# Fitting a nanobody to UreE

A glutamate sits between an arginine and a valine on a strand of the urease accessory protein UreE, offering a negative charge, hydrogen-bond acceptors and a short hydrocarbon stem. What should a nanobody place near it?

Target: MTRKATQIIKAAEVSTAAAFKLTLDAQDRHIRRKRVQLNDGSSVMVDLEKPVQLSDGDCLVLDTGQLVEIQAAHEDLLEITAASPRALVALAWHIGNRHLEAQIEEKRILIRPDHVIAHMLEHQGAVVREVRETFAPENGAYHHEIGYEHGYSLTETSGHGHSHSHLHGHAPDRPHDDSDDD

Starting nanobody: DVQLVESGGGLVQAGGSLRVSCAASGRNSNISDGGWFRQAPGKEREFVAAITWILDRAYYADSVKGRFTISRDSAKNTVYLQMNSLKPEDTAVYYCAAVYSSISGSYREPNGYAYWGQGTQVTVSS

The predicted pose of the binder on its target:
């Protein structure tokens, strides 16, 4: 009764319709080894070689050959906006300096709820709104996903101009998440 | 769909206190943001108070600040409005309003809310 999934297919490379769907929030989409239950009552043991941050539309490949499509869940979030693009960039730097997961967009930033951070950001001129949306945070300075050796698709680390390729001798990180603003 | 039921209205002397509550029910009914509006005869429905889901931030109309307190009990899926130092001009039908997800517009505007109760009468005698 327990199926296994040891491989994933990234959303951009999926060519076959998924037989199942699985809705997970951003935290639960960070998986190496996890048991999940499909809506038909069956269990799937996800057992990946390395930790992966799954994005909306990524698929798990079951040992049966069937696909399970990952769907990003809606979550309670704080939307951060500012009076100018320069002010928003400064807020993004402060958020990154505190090692907070954040989704960075051209005109807003999304973070997880935190009363103290909300107050601090408002003191710095941010407008903070409560929203319920999908969350696709930028990866932080830690827990980078292992990527391809040459030309691998790194998810850009936000808030820093020192992003360099670390391809030589490294088994590094991970794709950038899609943002889904419904 | 979500159903909202107000209770706790009634007659009270000026200077007195009253607590109204709004219970939500229905399949998978979780109140996200909750608000209270009121309507006196011959007047437009006006904003009284709102409470947000994520940060539990309370907002009040200027006419009730310092006298009214909005609160929430998430376990009971209920929003409360404690009304102190009541005045005759507080006499109105009080309506509970809710939205399933966060309000993306103004919480002060009726159009920001998807669900409404039937109302409970509050009468403040002089």
């Amino acid at each position: 009764m327990t199926r296994k999934a040891t491989q994933i297919i990234k959303a951009a490379e999926v060519s076959t319709a998924a037989a199942f769907k699985l809705t997970l929030d951003a935290q639960d989409r960070h998986i190496r080894r996890k048991r999940v239950q499909l809506n038909d009552g069956s269990s799937v043991m996800v057992d990946l070689e390395k930790p992966v941050q799954l994005s909306d539309g990524d698929c798990l490949v079951l040992d049966t050959g069937q696909l399970v499509e990952i769907q990003a869940a809606h979550e309670d979030l704080l939307e951060i906006t500012a009076a100018s693009p320069r002010a928003l960039v400064a807020l993004a730097w402060h958020i990154g300096n505190r090692h907070l997961e954040a989704q960075i967009e051209e005109k807003r930033i999304l973070i997880r709820p935190d009363h103290v951070i909300a107050h601090m950001l408002e003191h710095q001129g941010a407008v903070v709104r409560e929203v319920r949306e999908t969350f696709a945070p930028e990866n932080g300075a830690y827990h980078h996903e292992i990527g391809y050796e040459h030309g691998y698709s790194l998810t850009e680390t936000s808030g820093h101009g020192h992003s360099h390729s670390h391809l030589h001798g490294h088994a590094p990180d991970r794709p950038h998440d899609d943002s889904d603003d419904d | 769909d979500v159903q909202l039921v107000e209770s706790g209205g009634g007659l009270v002397q000026a200077g007195g206190s009253l607590r109204v509550s709004c219970a939500a029910s229905g399949r998978n009914s979780n109140i996200s943001d909750g608000g209270w509006f009121r309507q006196a005869p011959g007047k437009e429905r006006e904003f009284v108070a709102a409470i947000t889901w994520i940060l539990d931030r309370a907002y009040y109309a200027d006419s009730v600040k310092g006298r009214f307190t909005i609160s929430r009990d998430s376990a009971k899926n209920t929003v409360y409005l404690q009304m102190n130092s009541l005045k005759p001009e507080d006499t109105a039908v009080y309506y509970c309003a809710a939205v399933y997800s966060s309000i993306s517009g103004s919480y002060r505007e009726p159009n920001g809310y998807a669900y409404w109760g039937q109302g409970t009468q509050v009468t403040v005698s002089s």

Every structure and binding verdict here comes from computed interface scores, not experiments. Each round mutates the reference, the best design so far, beginning with a nanobody that cannot be placed reliably on UreE. Numbering is sequential along each chain, not by an antibody scheme. Mutations always belong to the binder, whose variable loops are CDR1, CDR2 and CDR3.

## Round 1: p.Asn28Thr, p.Ser101Gly, p.Ser104Leu, p.Gly112Ala

What comes of one mutation in CDR1 and three in CDR3?

Result: The variant is inferior by the score. Neither design docks convincingly, so contacts cannot explain the difference.

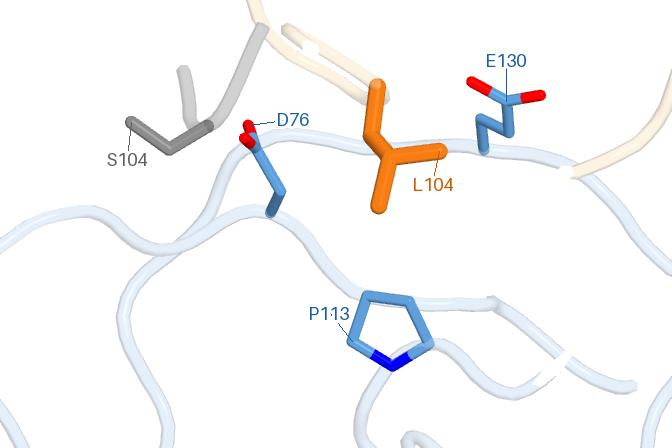
Binder p.Ser104Leu with target Asp76, Pro113 and Glu130; old side chains are gray, new ones orange and target residues blue. The close-ups each come from a single predicted structure, whose polar contacts are dashed; the discussion ignores those that don't recur across predictions.

## Round 2: p.Thr52Val, p.Ser101Arg, p.Ile103Trp, p.Gly105Gln

How does a bulkier CDR3 fare, with one hydroxyl fewer in CDR2?

Result: Predicted binding is reduced. The pose remains uncertain, leaving no structural explanation.

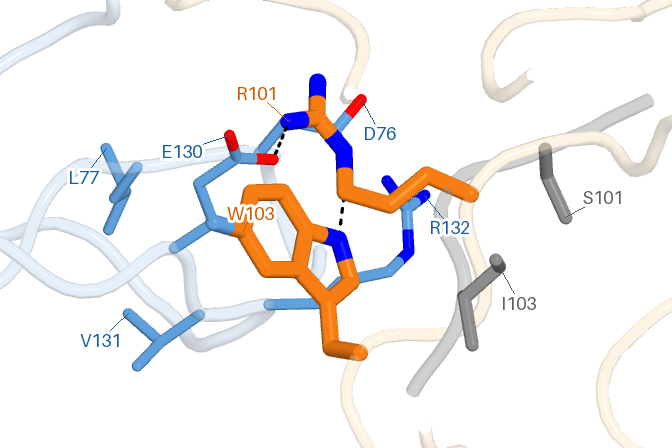
Binder p.Ser101Arg and p.Ile103Trp with target Asp76, Glu130 and Arg132.

## Round 3: p.Thr52Leu, p.Ile54Leu, p.Leu55Tyr, p.Gly105Arg

What if CDR2 is reshaped and CDR3 gains a positive charge?

Result: Predicted affinity is lower, again without a dependable pose to interpret.

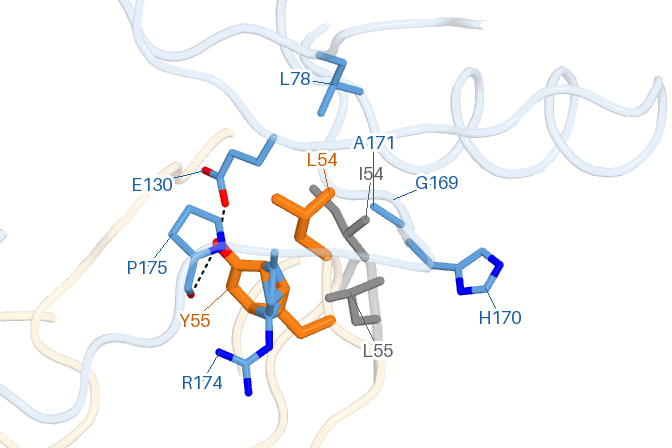
Binder p.Ile54Leu and p.Leu55Tyr with target Leu78, Glu130 and His170.

## Round 4: p.Leu55Val, p.Ser104Arg

What about a shorter hydrophobe in CDR2 and an arginine in CDR3?

Result: This pair is inferior by the score and yields no trustworthy contacts. The starting nanobody remains the reference.

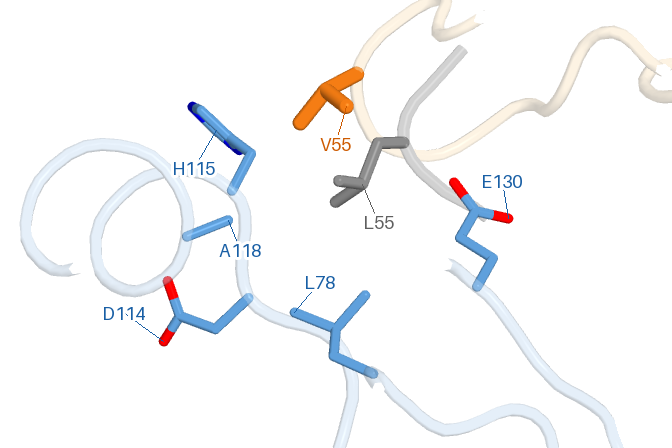
Binder p.Leu55Val with target Leu78, His115 and Ala118.

## Round 5: p.Asn28Thr, p.Trp53Lys

What happens when a CDR2 aromatic becomes lysine, alongside a threonine in CDR1?

Result: Predicted binding is improved, and both mutations enter the reference. A credible pose emerges. Binder Lys53 rests against target Asp76 in a salt bridge and hydrogen-bonds through its backbone to target Glu130, though it lies near the target's like-charged Arg132. Binder Thr28 makes no lasting contact, so the lysine is the likelier cause, but it is not tested alone.

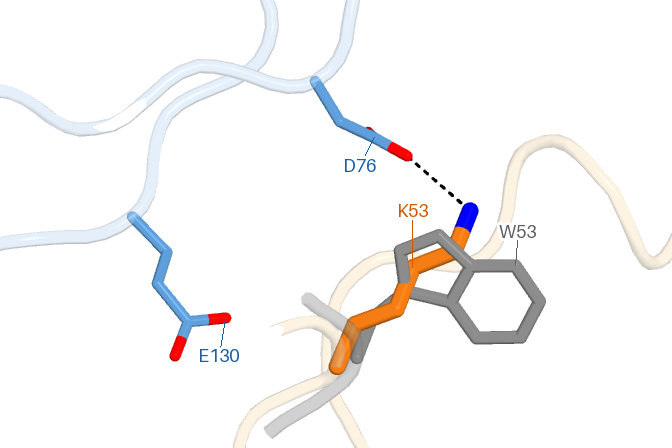
Binder p.Trp53Lys with target Asp76 and Glu130.

## Round 6: p.Thr52Ala, p.Lys53Ile, p.Ile54Gly, p.Ile103Glu

How do three neighbouring CDR2 mutations and an acid in CDR3 play out?

Result: Predicted affinity is much lower, and the pose becomes unreliable. In the reference, binder Thr52 hydrogen-bonds to target Glu130, and binder Ile54 nestles against target Asp76, Leu77, Leu78, Pro113 and Glu130. Removing that hydroxyl, that bulk and the Lys53 charge together probably dismantles the anchor.

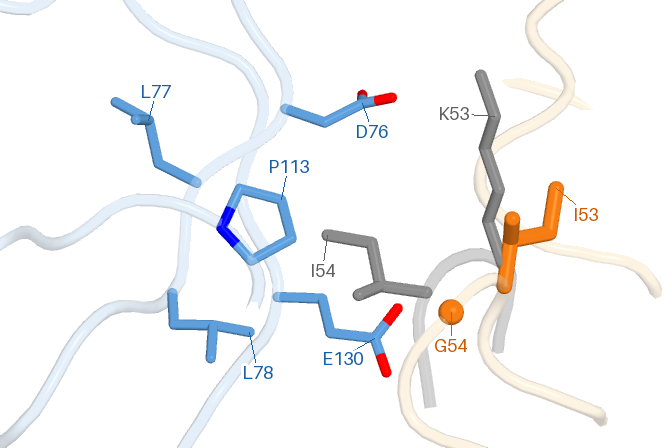
Binder p.Ile54Gly and p.Lys53Ile with target Asp76, Leu78, Pro113 and Glu130.

## Round 7: p.Ser29Pro

What does a proline do in CDR1?

Result: Predicted binding is essentially unchanged, and the reference stays. Neither serine nor proline holds a contact with UreE here.

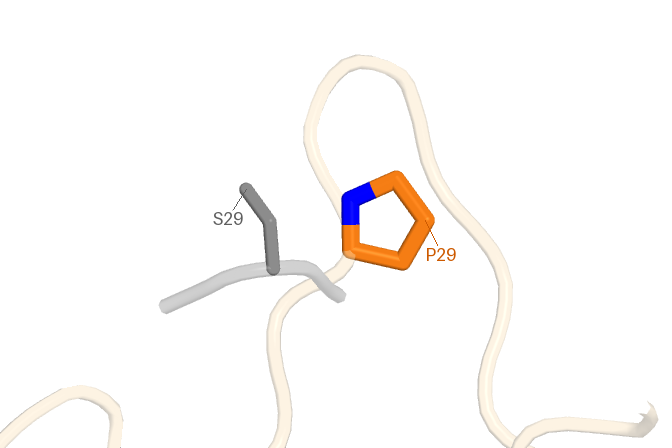
Binder p.Ser29Pro, with no target residue near enough to draw.

## Round 8: p.Ser101Gly

How much does this CDR3 side chain matter?

Result: The two are about level by the score, so serine stays. Binder Ser101 only grazes target Arg132; with glycine that touch disappears, while binder Ser102 gains a hydrogen bond to the target's Glu130 backbone.

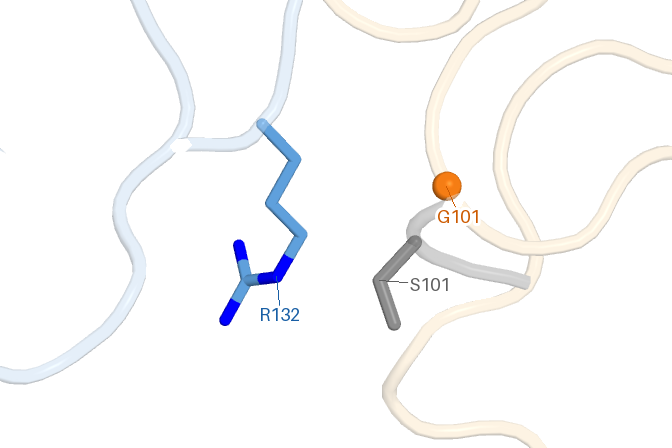
Binder p.Ser101Gly with target Arg132.

## Round 9: p.Ile54Val, p.Leu55Ile, p.Ser104Arg, p.Tyr107Leu

What follows from two conservative CDR2 swaps and two CDR3 mutations?

Result: Predicted binding is reduced, with no reliable pose. The reference's Leu55 lies against target Leu78, His115, Ala118 and Glu130, so shape may matter here as well as hydrophobicity. Alternatively, binder Arg104 may be repelled by target Arg129, which the serine brushes.

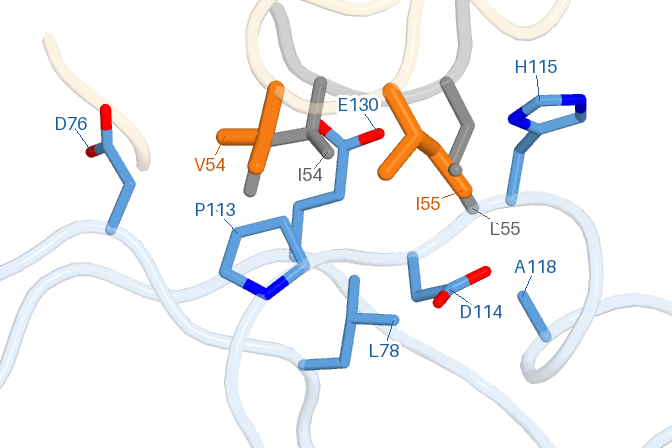
Binder p.Leu55Ile and p.Ile54Val with target Leu78, Pro113, His115 and Glu130.

## Round 10: p.Asn30Glu, p.Ser32Leu, p.Ala58Thr, p.Gly105Tyr

What do larger side chains across all three loops bring?

Result: The variant is superior by the score and becomes the reference. Binder Leu32 reaches target Glu130 and Val131, where serine had no stable contact, and binder Ser29 gains a backbone hydrogen bond to target Arg132. The binder's Glu30 and Tyr105 only skim target Arg132 and Arg129 respectively, and its Thr58 stays clear. Added hydrophobic packing is a plausible, unisolated cause.

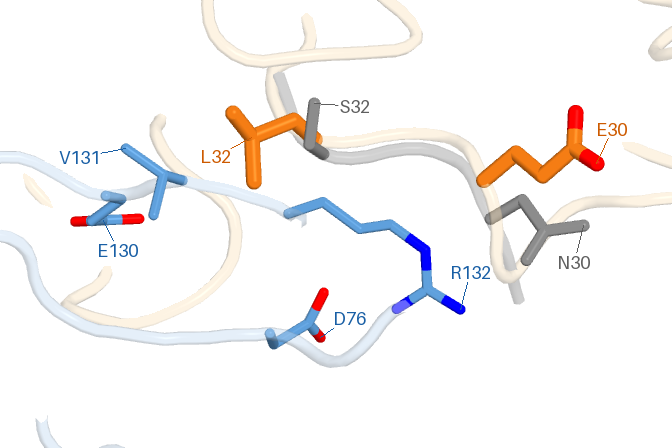
Binder p.Ser32Leu and p.Asn30Glu with target Glu130, Val131 and Arg132.

## Round 11: p.Asp33Gly

What is the effect of removing an acid from CDR1?

Result: Predicted affinity is higher, and glycine is kept. Binder Asp33 sits near target Glu130, negative beside negative, so removing it probably relieves repulsion. Glycine makes no contact itself, but neighbouring Leu32 now also leans on target Arg132.

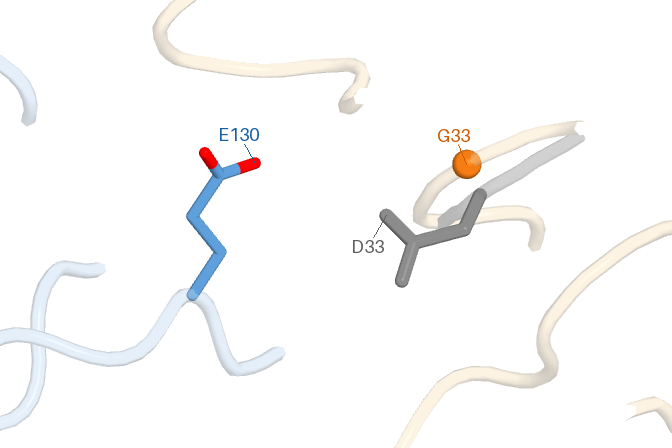
Binder p.Asp33Gly with target Glu130.

## Round 12: p.Ile54Pro, p.Leu55Asn

How does CDR2 respond to proline and asparagine?

Result: Predicted binding is sharply reduced, and no convincing pose survives. Both original residues hydrogen-bond to target Glu130 through their backbones. Proline has no amide hydrogen to donate, and polar asparagine is a poor substitute against target Leu78 and Ala118; either could be responsible.

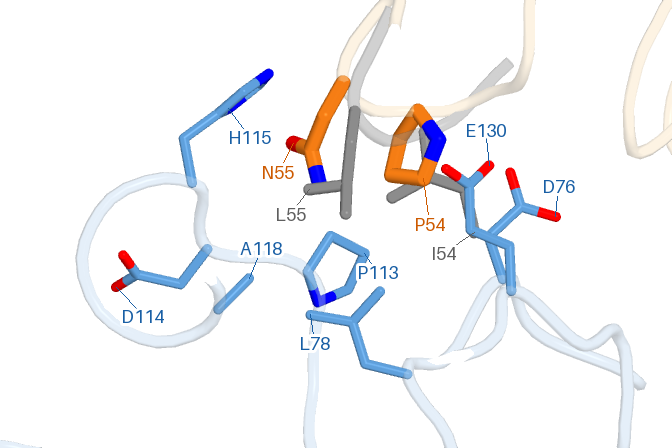
Binder p.Leu55Asn and p.Ile54Pro with target Leu78, Ala118 and Glu130.

## Round 13: p.Ser29Leu, p.Leu55Pro

What if leucine enters CDR1 and proline enters CDR2?

Result: The variant is far inferior by the score and cannot be placed reliably. Proline probably disrupts binder Leu55's packing and its backbone hydrogen bonds to target His115 and Glu130, though binder Leu29 may share the blame.

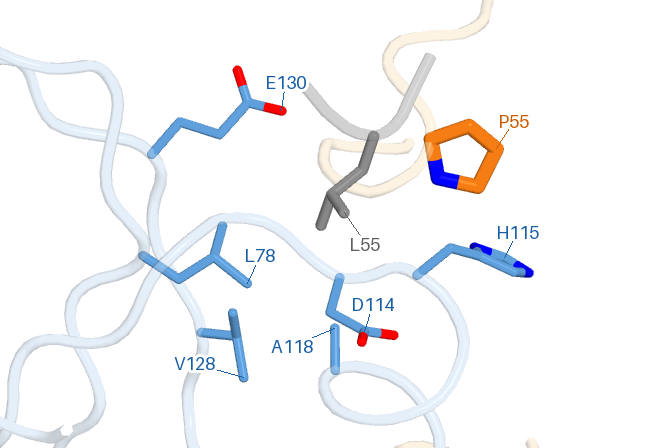
Binder p.Leu55Pro with target Leu78, His115 and Glu130.

## Round 14: p.Thr52His

How does histidine compare with threonine in CDR2?

Result: Predicted affinity is much lower. Binder His52 still touches target Glu130 but loses the hydrogen bond, and binder Lys53 no longer packs against target Asp76. The ring seems too large for a spot suited to a small donor.

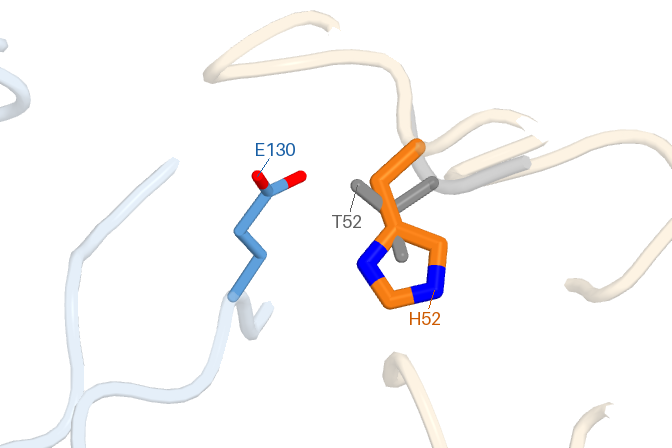
Binder p.Thr52His with target Glu130.

## Round 15: p.Glu30Asp, p.Thr52His

And the same histidine with a shorter acid in CDR1?

Result: Predicted binding is again greatly reduced. Binder Asp30 gains a salt bridge to target Arg132, but the previous round's losses recur. That new ion pair apparently cannot compensate for them.

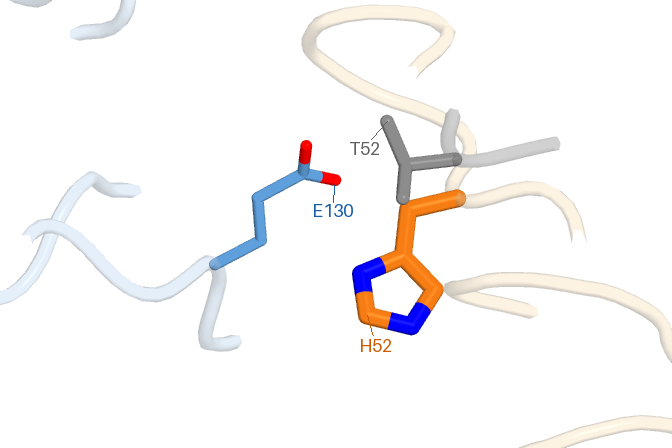
Binder p.Thr52His with target Glu130.

## Round 16: p.Ser29Pro, p.Tyr100Thr, p.Ser104Leu, p.Ala114Asp

What does the CDR1 proline do alongside three CDR3 mutations?

Result: The set is superior by the score, and all four carry forward. Binder Leu104 settles against target Arg129, which serine merely brushes, plausibly using the arginine's hydrocarbon stem. Binder Pro29 preserves the backbone hydrogen bond to target Arg132, while binder positions 100 and 114 make no persistent contact either way. Leucine is the likeliest contributor, though it also appears in the inferior set of round 1.

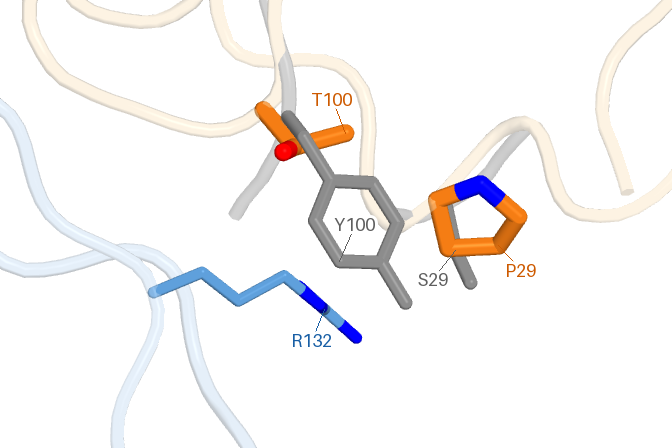
Binder p.Ser29Pro and p.Tyr100Thr with target Arg132.

## Round 17: p.Asp56Glu, p.Val99Ala

What about a longer acid in CDR2 and a smaller hydrophobe in CDR3?

Result: Predicted binding is improved, giving a new reference. Binder Glu56 only grazes target His115 and Glu130, and position 99 stays out of contact. Elsewhere, binder Ser102 gains packing and a hydrogen bond at target Glu130, and binder Leu104 reaches target Val128. The binder gives up Leu32's contact with Arg132, Thr52's packing against Glu130 and Lys53's backbone bond to Glu130. The benefit may be indirect; the contacts do not settle it.

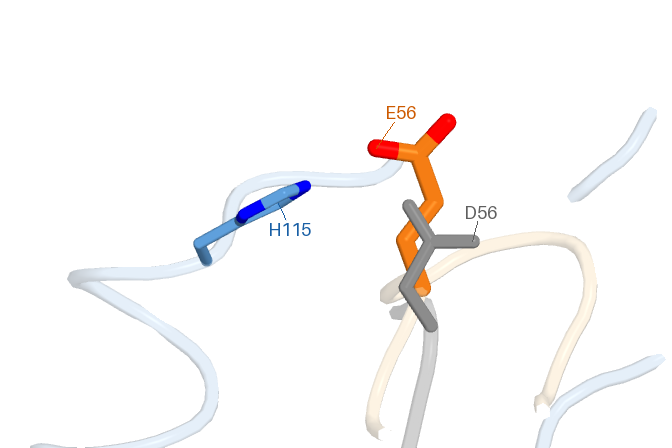
Binder p.Asp56Glu with target His115.

## Round 18: p.Leu32Gln, p.Thr52Asn, p.Ile54Tyr, p.Leu55Lys

What happens when four CDR1 and CDR2 positions take new polar groups?

Result: Predicted affinity is far lower, and the pose shifts. Binder Asn52 keeps the hydrogen bond to target Glu130, but Tyr54 packs against that residue alone, Lys55 disengages and Gln32 leaves target Val131. Binder Lys53 loses its salt bridge, while Tyr105 moves onto target His115, Ala118 and His119. Lost aliphatic packing is a likely cause.

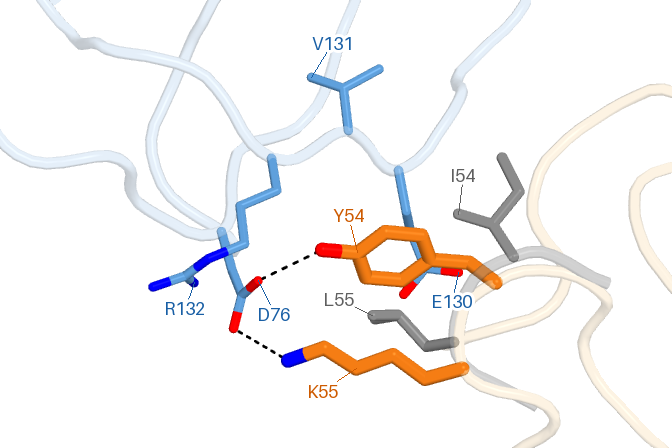
Binder p.Ile54Tyr and p.Leu55Lys with target Asp76, Glu130 and Val131.

## What the predictions favor

The best design comes from round 17. It is far superior to the start by the score, with a confidently modelled interface.

Its sequence: DVQLVESGGGLVQAGGSLRVSCAASGRTPEILGGGWFRQAPGKEREFVAAITKILERTYYADSVKGRFTISRDSAKNTVYLQMNSLKPEDTAVYYCAAATSSILYSYREPNGYDYWGQGTQVTVSS

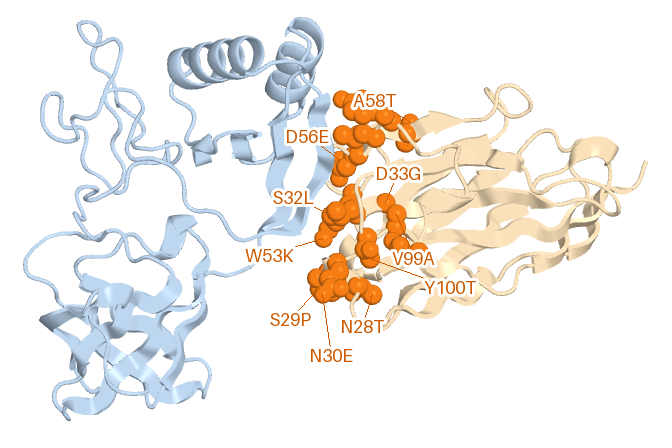
The final complex, with UreE pale blue, the nanobody pale orange and side chains that differ from the start as orange spheres.

The predictions favor an interface centred on target Glu130, hydrogen-bonded by a small donor, binder Thr52, and by the backbones of binder Ile54 and Leu55. Those aliphatic side chains cover target Pro113 and the Leu78, His115 and Ala118 patch respectively. Positive residues suit the flanking acids: binder Lys53 pairs with target Asp76, and binder Arg57 with target Glu122.

Along the target's strand from Val127 to Val131, hydrophobic bulk is favored at binder Leu32, Leu104 and Tyr105. That tyrosine also hydrogen-bonds to target Glu122 and the Val128 backbone, while binder Ser102 bonds to the Glu130 backbone.

The predictions argue against an acid at binder position 33 and histidine at 52. Less directly, since those mutations come in groups, they discourage proline, polar or reshaped side chains at 54 and 55, and losing the positive charge at 53.